A binder for this site on an FHA domain-containing protein from unclassified Nitrospirota had to satisfy two kinds of chemistry at once. The target's loops offered greasy methionine, proline and leucine side chains, while close by lay charged groups and exposed backbone that would need polar partners once water was displaced. All structures and effects on binding described here were computed, and however reasonable they look, none was measured.

The target sequence was: MNSEMSLRSASESEKGFDKLILEVLSGPMDGTRFKIEKKVVEIGRDQHKDILLPLDSLVSRSHARISSKDKKFWLEDLGSTNGTYLMGEKVEAKVELHVESIFRVGASEMRLTIGVA

The starting design, a 92-residue minibinder, was: QEEEESEDYREIIEEVKEFLKEFLRDLAEFLKERRRLSRRRRRRRRRRFRRRYAQRFNERYQYAKERKNEEAIELLINFFIALYELFERVLQ

Co-folded model of the target and the binder:
């Protein structure tokens, strides 16, 4: 349901500045920054993931997914062994992921932020 | 024919070689400083080294992934994990 038709969100990837950064805040991959440049990015320990966390043994091979749809970001657990947690709550079904929210996979806390042009 | 294969392996080797050089240089600096630091300062330096190391890996991984260099990807990941384990053992 698209209730915001007057103006597109200036913070989404439509404006052409380097947009979305996923920053690791804890765990063995602490400090790593990932640019999100695709509509769908997968998080996991297995190679070829967009968000690769190979040192975090509590992260599943295919752990979670972030997607862009309807001008929103969505977080989804892909059947991980240890679960995905958004603001401390286990993600059971696809949920909206807001900018500046913190979620956790394995030992890795991650924050979605907007890069400044 | 042999030049085409040689260039592919050369690119793979160069990526891994540069990663190893940076790792070894940073490790040597860390070990030199470690002797002079208190336990708290060693912990802070260890964290800083780990953060830099993880970011360097990610940058090279994303570059190799963009170029679809499958062998470089596999080697980078294996060396990243192996060197991390070595680093952890040196500090225990």
């Amino acid at each position: 349901m698209n209730s915001e038709m007057s103006l597109r969100s200036a913070s989404e990837s439509e404006k052409g500045f380097d947009k979305l950064i996923l920053e690791v805040l804890s765990g063995p991959m602490d400090g790593t920054r990932f640019k999100i440049e695709k509509k769908v990015v997968e998080i996991g320990r297995d190679q070829h993931k967009d968000i690769l966390l190979p040192l975090d043994s509590l992260v599943s091979r295919s752990h979670a997914r972030i997607s862009s749809k309807d001008k929103k970001f969505w977080l989804e657990d892909l059947g991980s062994t240890n679960g995905t947690y958004l603001m401390g709550e286990k993600v059971e079904a696809k949920v909206e992921l807001h900018v500046e929210s913190i979620f956790r996979v394995g030992a890795s806390e991650m924050r979605l932020t907007i890069g400044v042009a | 024919q042999e030049e085409e294969e040689s260039e592919d392996y050369r690119e793979i080797i160069e990526e891994v070689k540069e990663f190893l050089k940076e790792f070894l240089r940073d490790l040597a600096e860390f070990l030199k400083e470690r002797r002079r630091l208190s336990r708290r300062r060693r912990r802070r330096r260890r964290r800083r080294f780990r953060r830099r190391y993880a970011q360097r890996f990610n940058e090279r991984y994303q570059y190799a992934k963009e170029r679809k260099n499958e062998e470089a990807i596999e080697l980078l990941i294996n060396f990243f994990i192996a060197l991390y384990e070595l680093f952890e053992r040196v500090l225990q």

The binder met the target with its second helix, which supplied most of the polar contacts, and its largely hydrophobic third helix. Each round mutated the parent sequence, meaning the best design up to that point, and was judged against it.

The first round paired R50Y with I77V, and predicted affinity decreased sharply. Binder Arg50 had only grazed target Pro28, and tyrosine found no lasting partner. Valine, one carbon shorter than Ile77, hardly reached target Gln47 and Leu52. Binder Phe80 also left target Met29 and Pro54, while Phe57 picked up Met29. Thinner packing at position 77 was a plausible cause, though neither mutation was tested alone.

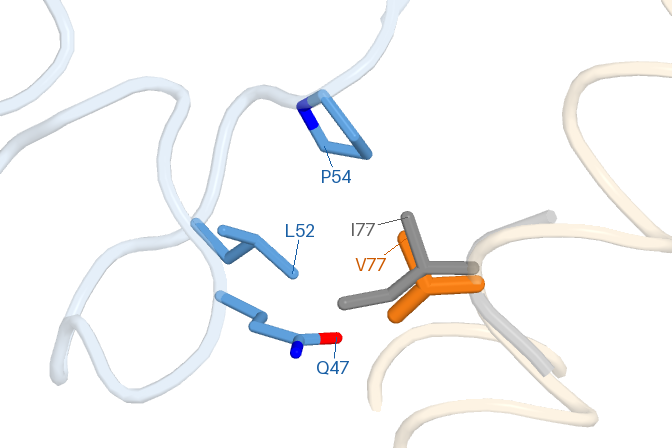
I77V near target Gln47, Leu52 and Pro54, with the old side chain gray, the new one orange and target residues blue. Dashes in these pictures mark polar contacts in a single prediction; some don't hold up in repeat predictions, and the text doesn't count them.

Q55M and Y84F came next, and together they underperformed in silico. Binder Gln55 had hydrogen-bonded to the backbone of target Arg33, whereas methionine merely brushed Gly31 and Thr32. Phenylalanine at 84 still rested on target Leu55, as tyrosine had, so the missing hydrogen bond was the more visible change.

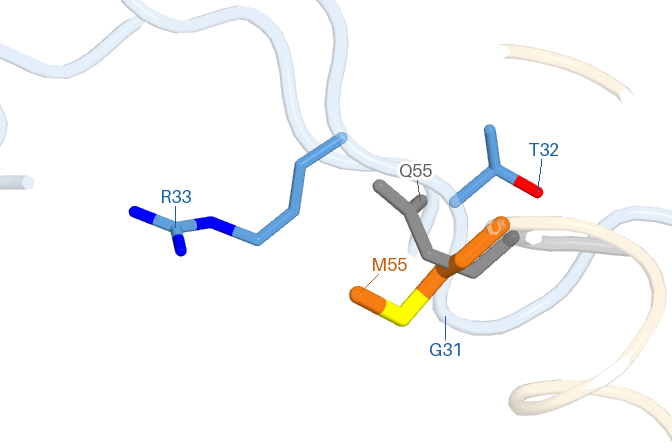
Q55M beside target Gly31, Thr32 and Arg33.

The combination of Q62K and E70T was predicted to be very harmful. In the parent sequence, Gln62 bonded to the backbone of target Asp50 and Glu70 to target His48. The variant could not be placed reliably on the target, leaving its new contacts, and each mutation's share of the damage, unknown.

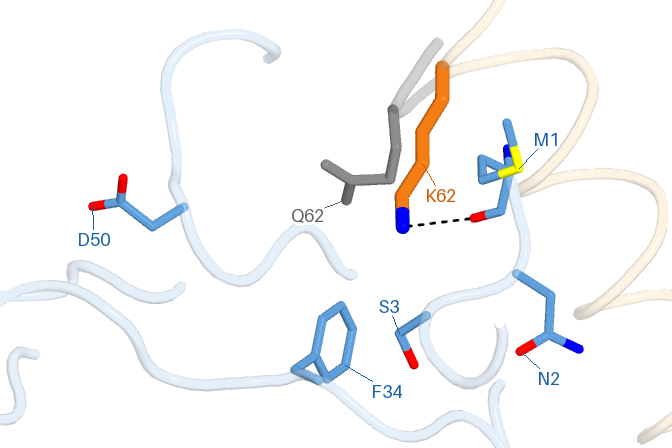
Q62K with target Phe34 and Asp50.

With F57I alone, predicted affinity fell steeply. The binder's Phe57 ring had lain against target Leu52 and Pro54, and no trustworthy complex emerged without it. Isoleucine is also hydrophobic, so the site probably needed the reach and flat face of the ring.

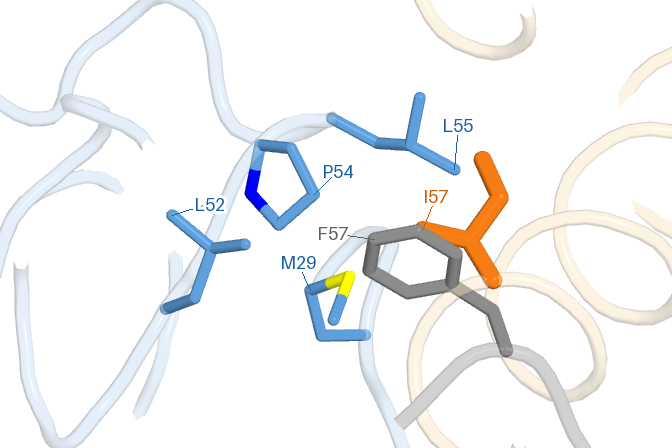
F57I among target Met29, Leu52, Pro54 and Leu55.

Round five introduced A54G and E70K, a pair predicted to be harmful. Glycine removed the methyl group that binder Ala54 had set against target Met29, leaving a faint touch on Thr32. Lysine at 70 lost the hydrogen bond to target His48. Either loss could have mattered, as could glycine's tendency to loosen helices.

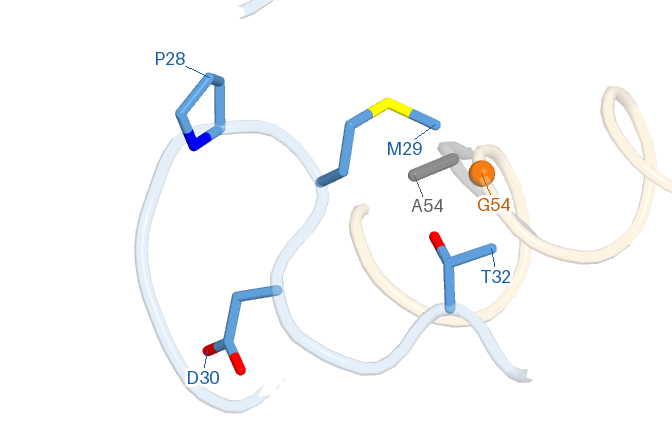
A54G near target Pro28, Met29, Asp30 and Thr32.

A variant carrying Y61K and I77F underperformed badly in silico. Binder Tyr61 had hydrogen-bonded to the backbone of target His48 and Lys49, and both it and Ile77 had leaned on target Leu52. The new binding mode was too uncertain to interpret, but placing a charge and a bulky ring beside the same leucine may have disrupted that packing.

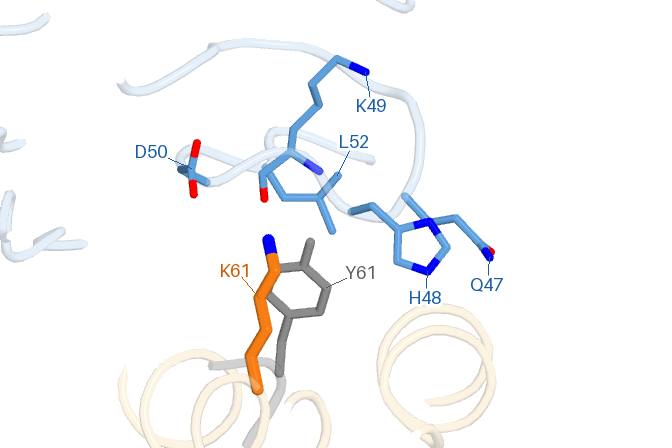
Y61K laid onto the earlier design's pose, by target His48, Lys49 and Leu52.

The single mutation I73F caused a large decrease in predicted affinity. Binder Ile73 had fitted against target Gln47, and the phenylalanine variant settled into no dependable pose. There may have been too little room for a rigid ring against this loop.

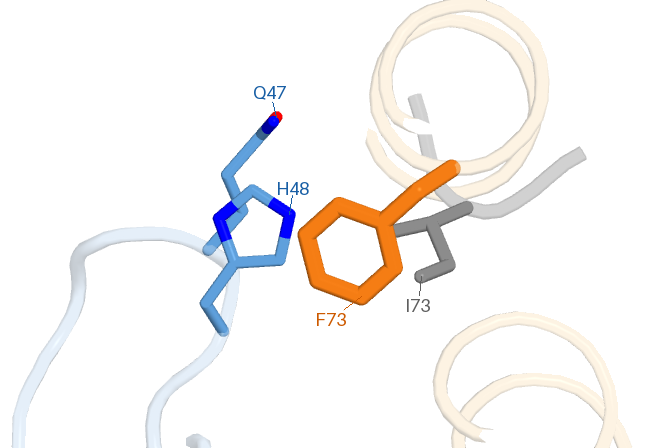
I73F laid onto the earlier design's pose, next to target Gln47 and His48.

Next, A54L with Q55Y was predicted to be strongly harmful. Leucine kept alanine's contact with target Met29, but tyrosine gave up the bond to the Arg33 backbone and gained nothing stable. Binder Arg51 also lost its packing and salt bridge with target Asp30, and binder Asn58 came off Thr32. Two larger neighbors may have pushed this stretch of helix away.

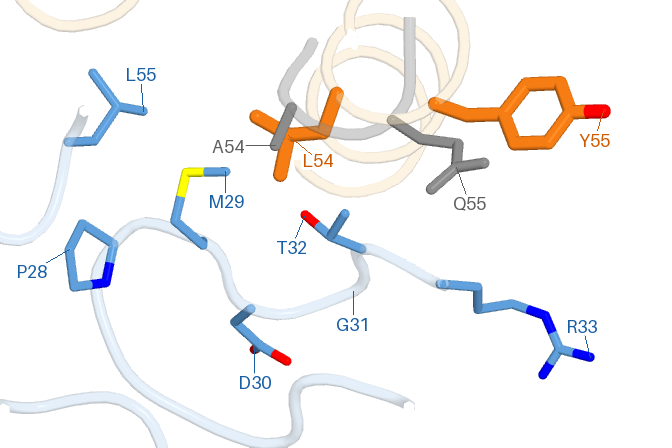
A54L and Q55Y facing the target stretch from Pro28 to Arg33.

Round nine combined A54N with E74S and outperformed the parent sequence in silico. Asparagine retained the packing on target Met29 and added hydrogen bonds to the backbone of Pro28 and Asp30, while binder Arg51 gained a salt bridge to target Glu23. Position 74 only skimmed target Gln47 before and after. The amide's fit to the loop backbone was the likelier explanation, although it was not isolated. Both mutations were carried forward in the new parent sequence.

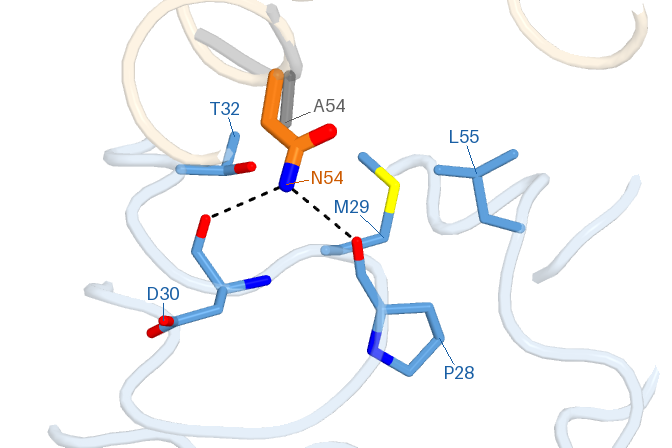
A54N beside target Pro28, Met29 and Asp30.

When R47H and I81Y were added, predicted affinity decreased. The salt bridge from binder Arg47 to target Asp30 became a hydrogen bond from histidine. Tyrosine at 81 kept isoleucine's contact with target Leu55, and both packed against Pro54 and bonded to its backbone. Those extra contacts may not have repaid the lost charge pairing, or the ring may have carried its own cost.

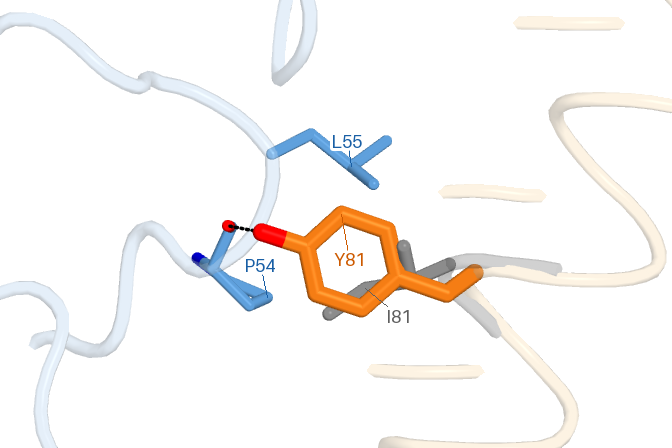
I81Y next to target Pro54 and Leu55.

N54H, made on its own, underperformed in silico. Histidine reproduced asparagine's bonds to the backbone of target Pro28 and Asp30 and its packing on Met29, but the bridge from binder Arg51 to target Glu23 disappeared. The contacts explained little here, though a compact amide may have suited the space better than a ring.

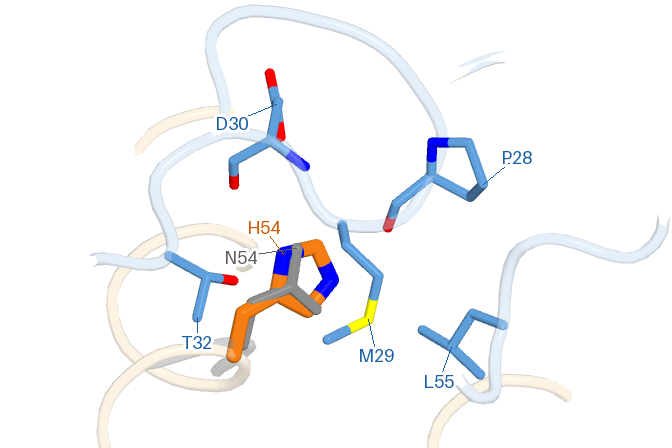
N54H beside target Pro28, Met29 and Asp30.

The mutation E70D was predicted to be harmless, with no real gain either. Despite being one carbon shorter, the binder's aspartate still hydrogen-bonded to target His48. The parent sequence kept Glu70.

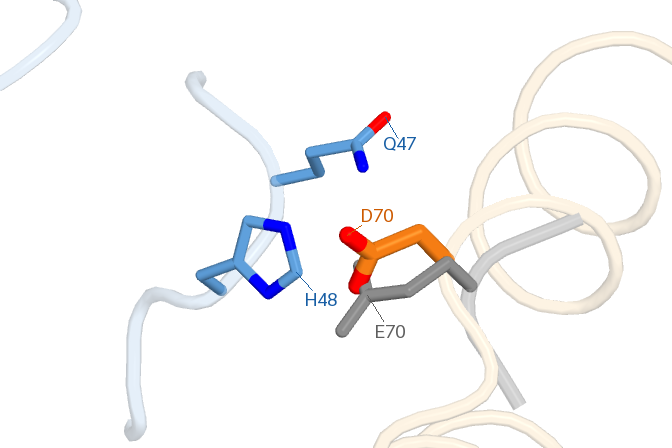
E70D near target Gln47 and His48.

After K65P, predicted affinity dropped severely. Binder Lys65 had packed against target His48 and formed a salt bridge with Asp50, despite the like charge of target Lys38 nearby. The variant yielded no credible complex. Proline removes the charge and lacks the backbone NH that a helix needs, so the damage may have extended to the binder's fold.

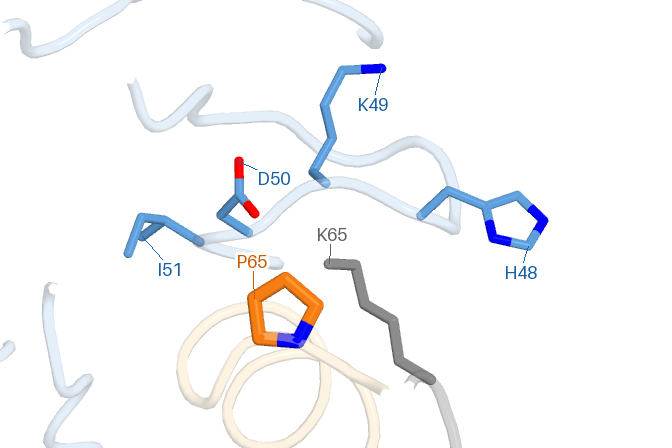
K65P laid onto the earlier design's pose, near target His48, Lys49 and Asp50.

Round fourteen tried F80S, which left predicted affinity essentially unchanged. Binder Phe80 had covered target Met29, Pro54 and Leu55, whereas serine scarcely reached Leu55, and the bond from binder Gln55 to target Arg33 also lapsed. However, binder Phe57 picked up Met29 and Tyr84 picked up Pro28, so neighboring rings may have compensated. The mutation was not retained.

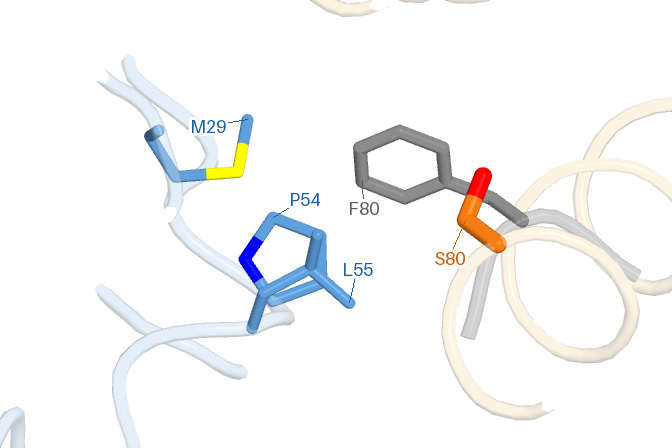
F80S facing target Met29, Pro54 and Leu55.

Y61H was predicted to be highly harmful. Histidine stayed on target Leu52 but lacked tyrosine's bonds to the backbone of His48 and Lys49. Binder Phe57 lost Leu52 as well, and Gln62 lost its bond to the target Asp50 backbone. The shorter polar ring apparently supported this region poorly.

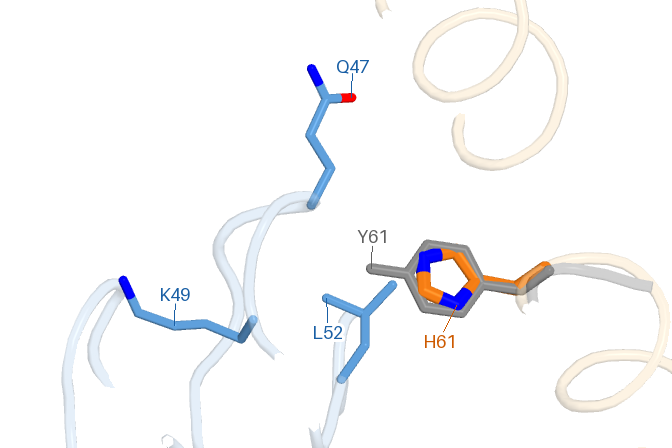
Y61H with the old binder laid onto the new pose, near target Gln47, Lys49 and Leu52.

R51K proved neutral in silico. Lysine preserved binder Arg51's packing on target Asp30 and Gly31 but made neither of its salt bridges, to Glu23 and Asp30. Those bridges therefore seemed to add little, perhaps because water competed for the charges. The parent sequence stayed as it was.

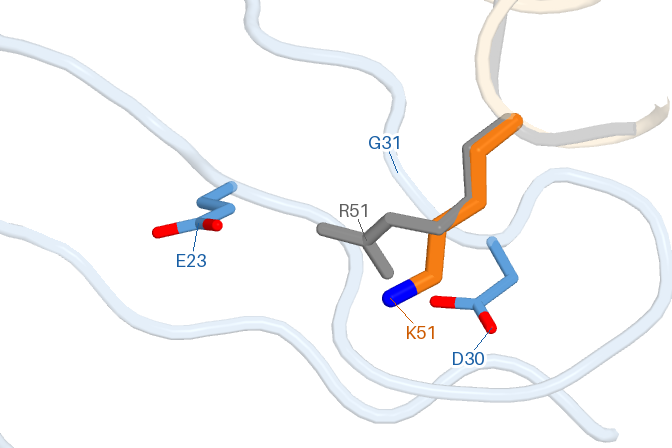
R51K with target Glu23, Asp30 and Gly31.

Predicted affinity decreased with I77R. The binder's arginine still lay against target Gln47 but no longer against Leu52. Together with the earlier valine and phenylalanine variants, each confounded by a second mutation, this suggested that isoleucine's size and nonpolar shape suited the position.

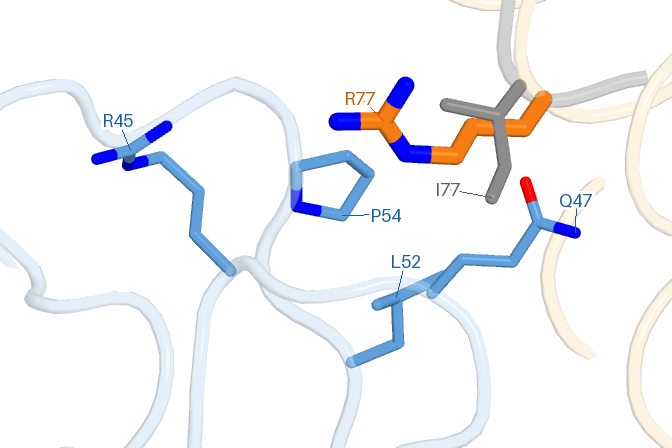
I77R among target Arg45, Gln47, Leu52 and Pro54.

Y61I together with E70D performed about as well as the parent sequence in silico and was not adopted. Isoleucine made neither of tyrosine's backbone bonds and hardly met target Leu52, while Asp70 drifted from target His48. Binder Phe57 and Gln62 lost the same contacts as with Y61H. This time, though, binder Arg47 and Lys65 bonded to the backbone of target Leu25 and Lys49, respectively, and Tyr84 reached target Pro28. These gains may have offset the losses, and Tyr61's hydrogen bonds were evidently not indispensable.

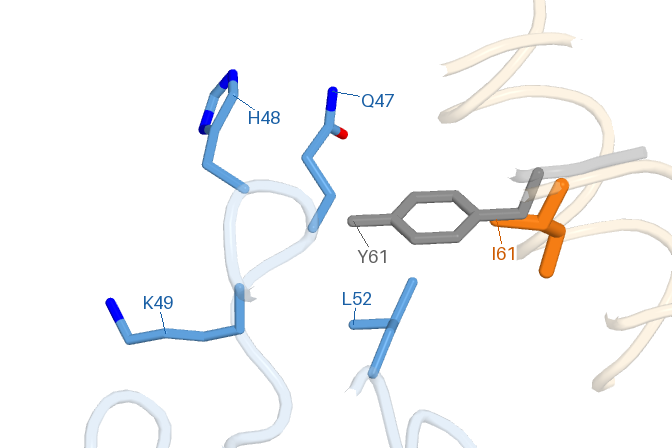
Y61I near target Gln47, His48, Lys49 and Leu52.

R50L was predicted to be helpful and was carried forward. Binder Arg50 had only skirted target Gly27 and Pro28, and leucine made no persistent target contact. Elsewhere, binder Phe57 gained target Met29 and Tyr84 gained Pro28, while Phe80 withdrew from Met29 and Pro54. The benefit was presumably indirect, perhaps from better support of the helix in an arginine-rich stretch. Similar shifts had occurred in variants that did not improve, so the contacts alone did not explain it.

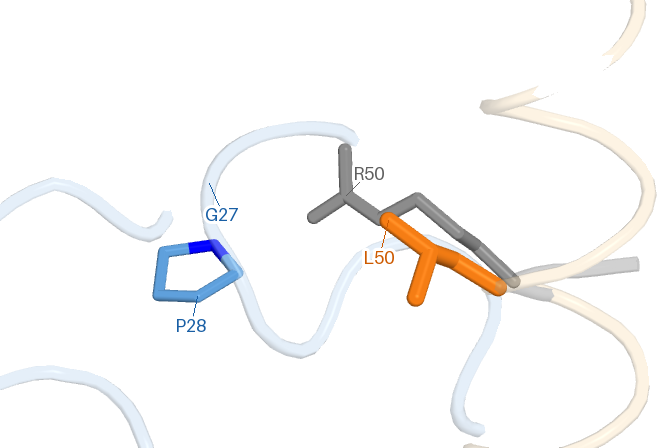
R50L near target Gly27 and Pro28.

The best design overall carried R50L, A54N and E74S. It outperformed the starting design in silico and had a confidently modelled interface.

Its sequence was: QEEEESEDYREIIEEVKEFLKEFLRDLAEFLKERRRLSRRRRRRRRRRFLRRYNQRFNERYQYAKERKNEEAISLLINFFIALYELFERVLQ

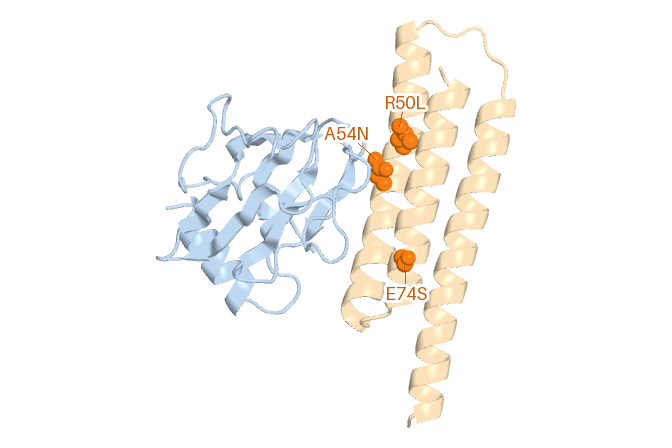
The final complex, with the target pale blue, the binder pale orange and side chains that differ from the start shown as orange spheres.

For the target's hydrophobic patch, the predictions favored an aromatic ring at binder position 57, spanning target Met29, Leu52 and Pro54, with isoleucines at 73 and 77 against the Gln47 loop. Binder Ile81 and Tyr84 completed the cover over target Leu55, while Phe80 was replaceable. At position 50, leucine was preferred to arginine despite having no steady target contact.

For the exposed target backbone, the predictions favored well-placed polar side chains on the binder, above all a compact asparagine at 54. Gln55, Asn58 and Gln62 also bonded to backbone, though their individual worth was not established. Tyrosine remained the safest choice at 61, with isoleucine tolerated alongside Asp70. The favored designs kept Arg47 opposite target Asp30, Lys65 opposite target Asp50 and an acid at 70 near target His48, and either arginine or lysine served at 51. The predictions argued against isoleucine at 57, histidine at 54 or 61, a bulky ring at 73, arginine at 77 and a helix-breaking proline at 65.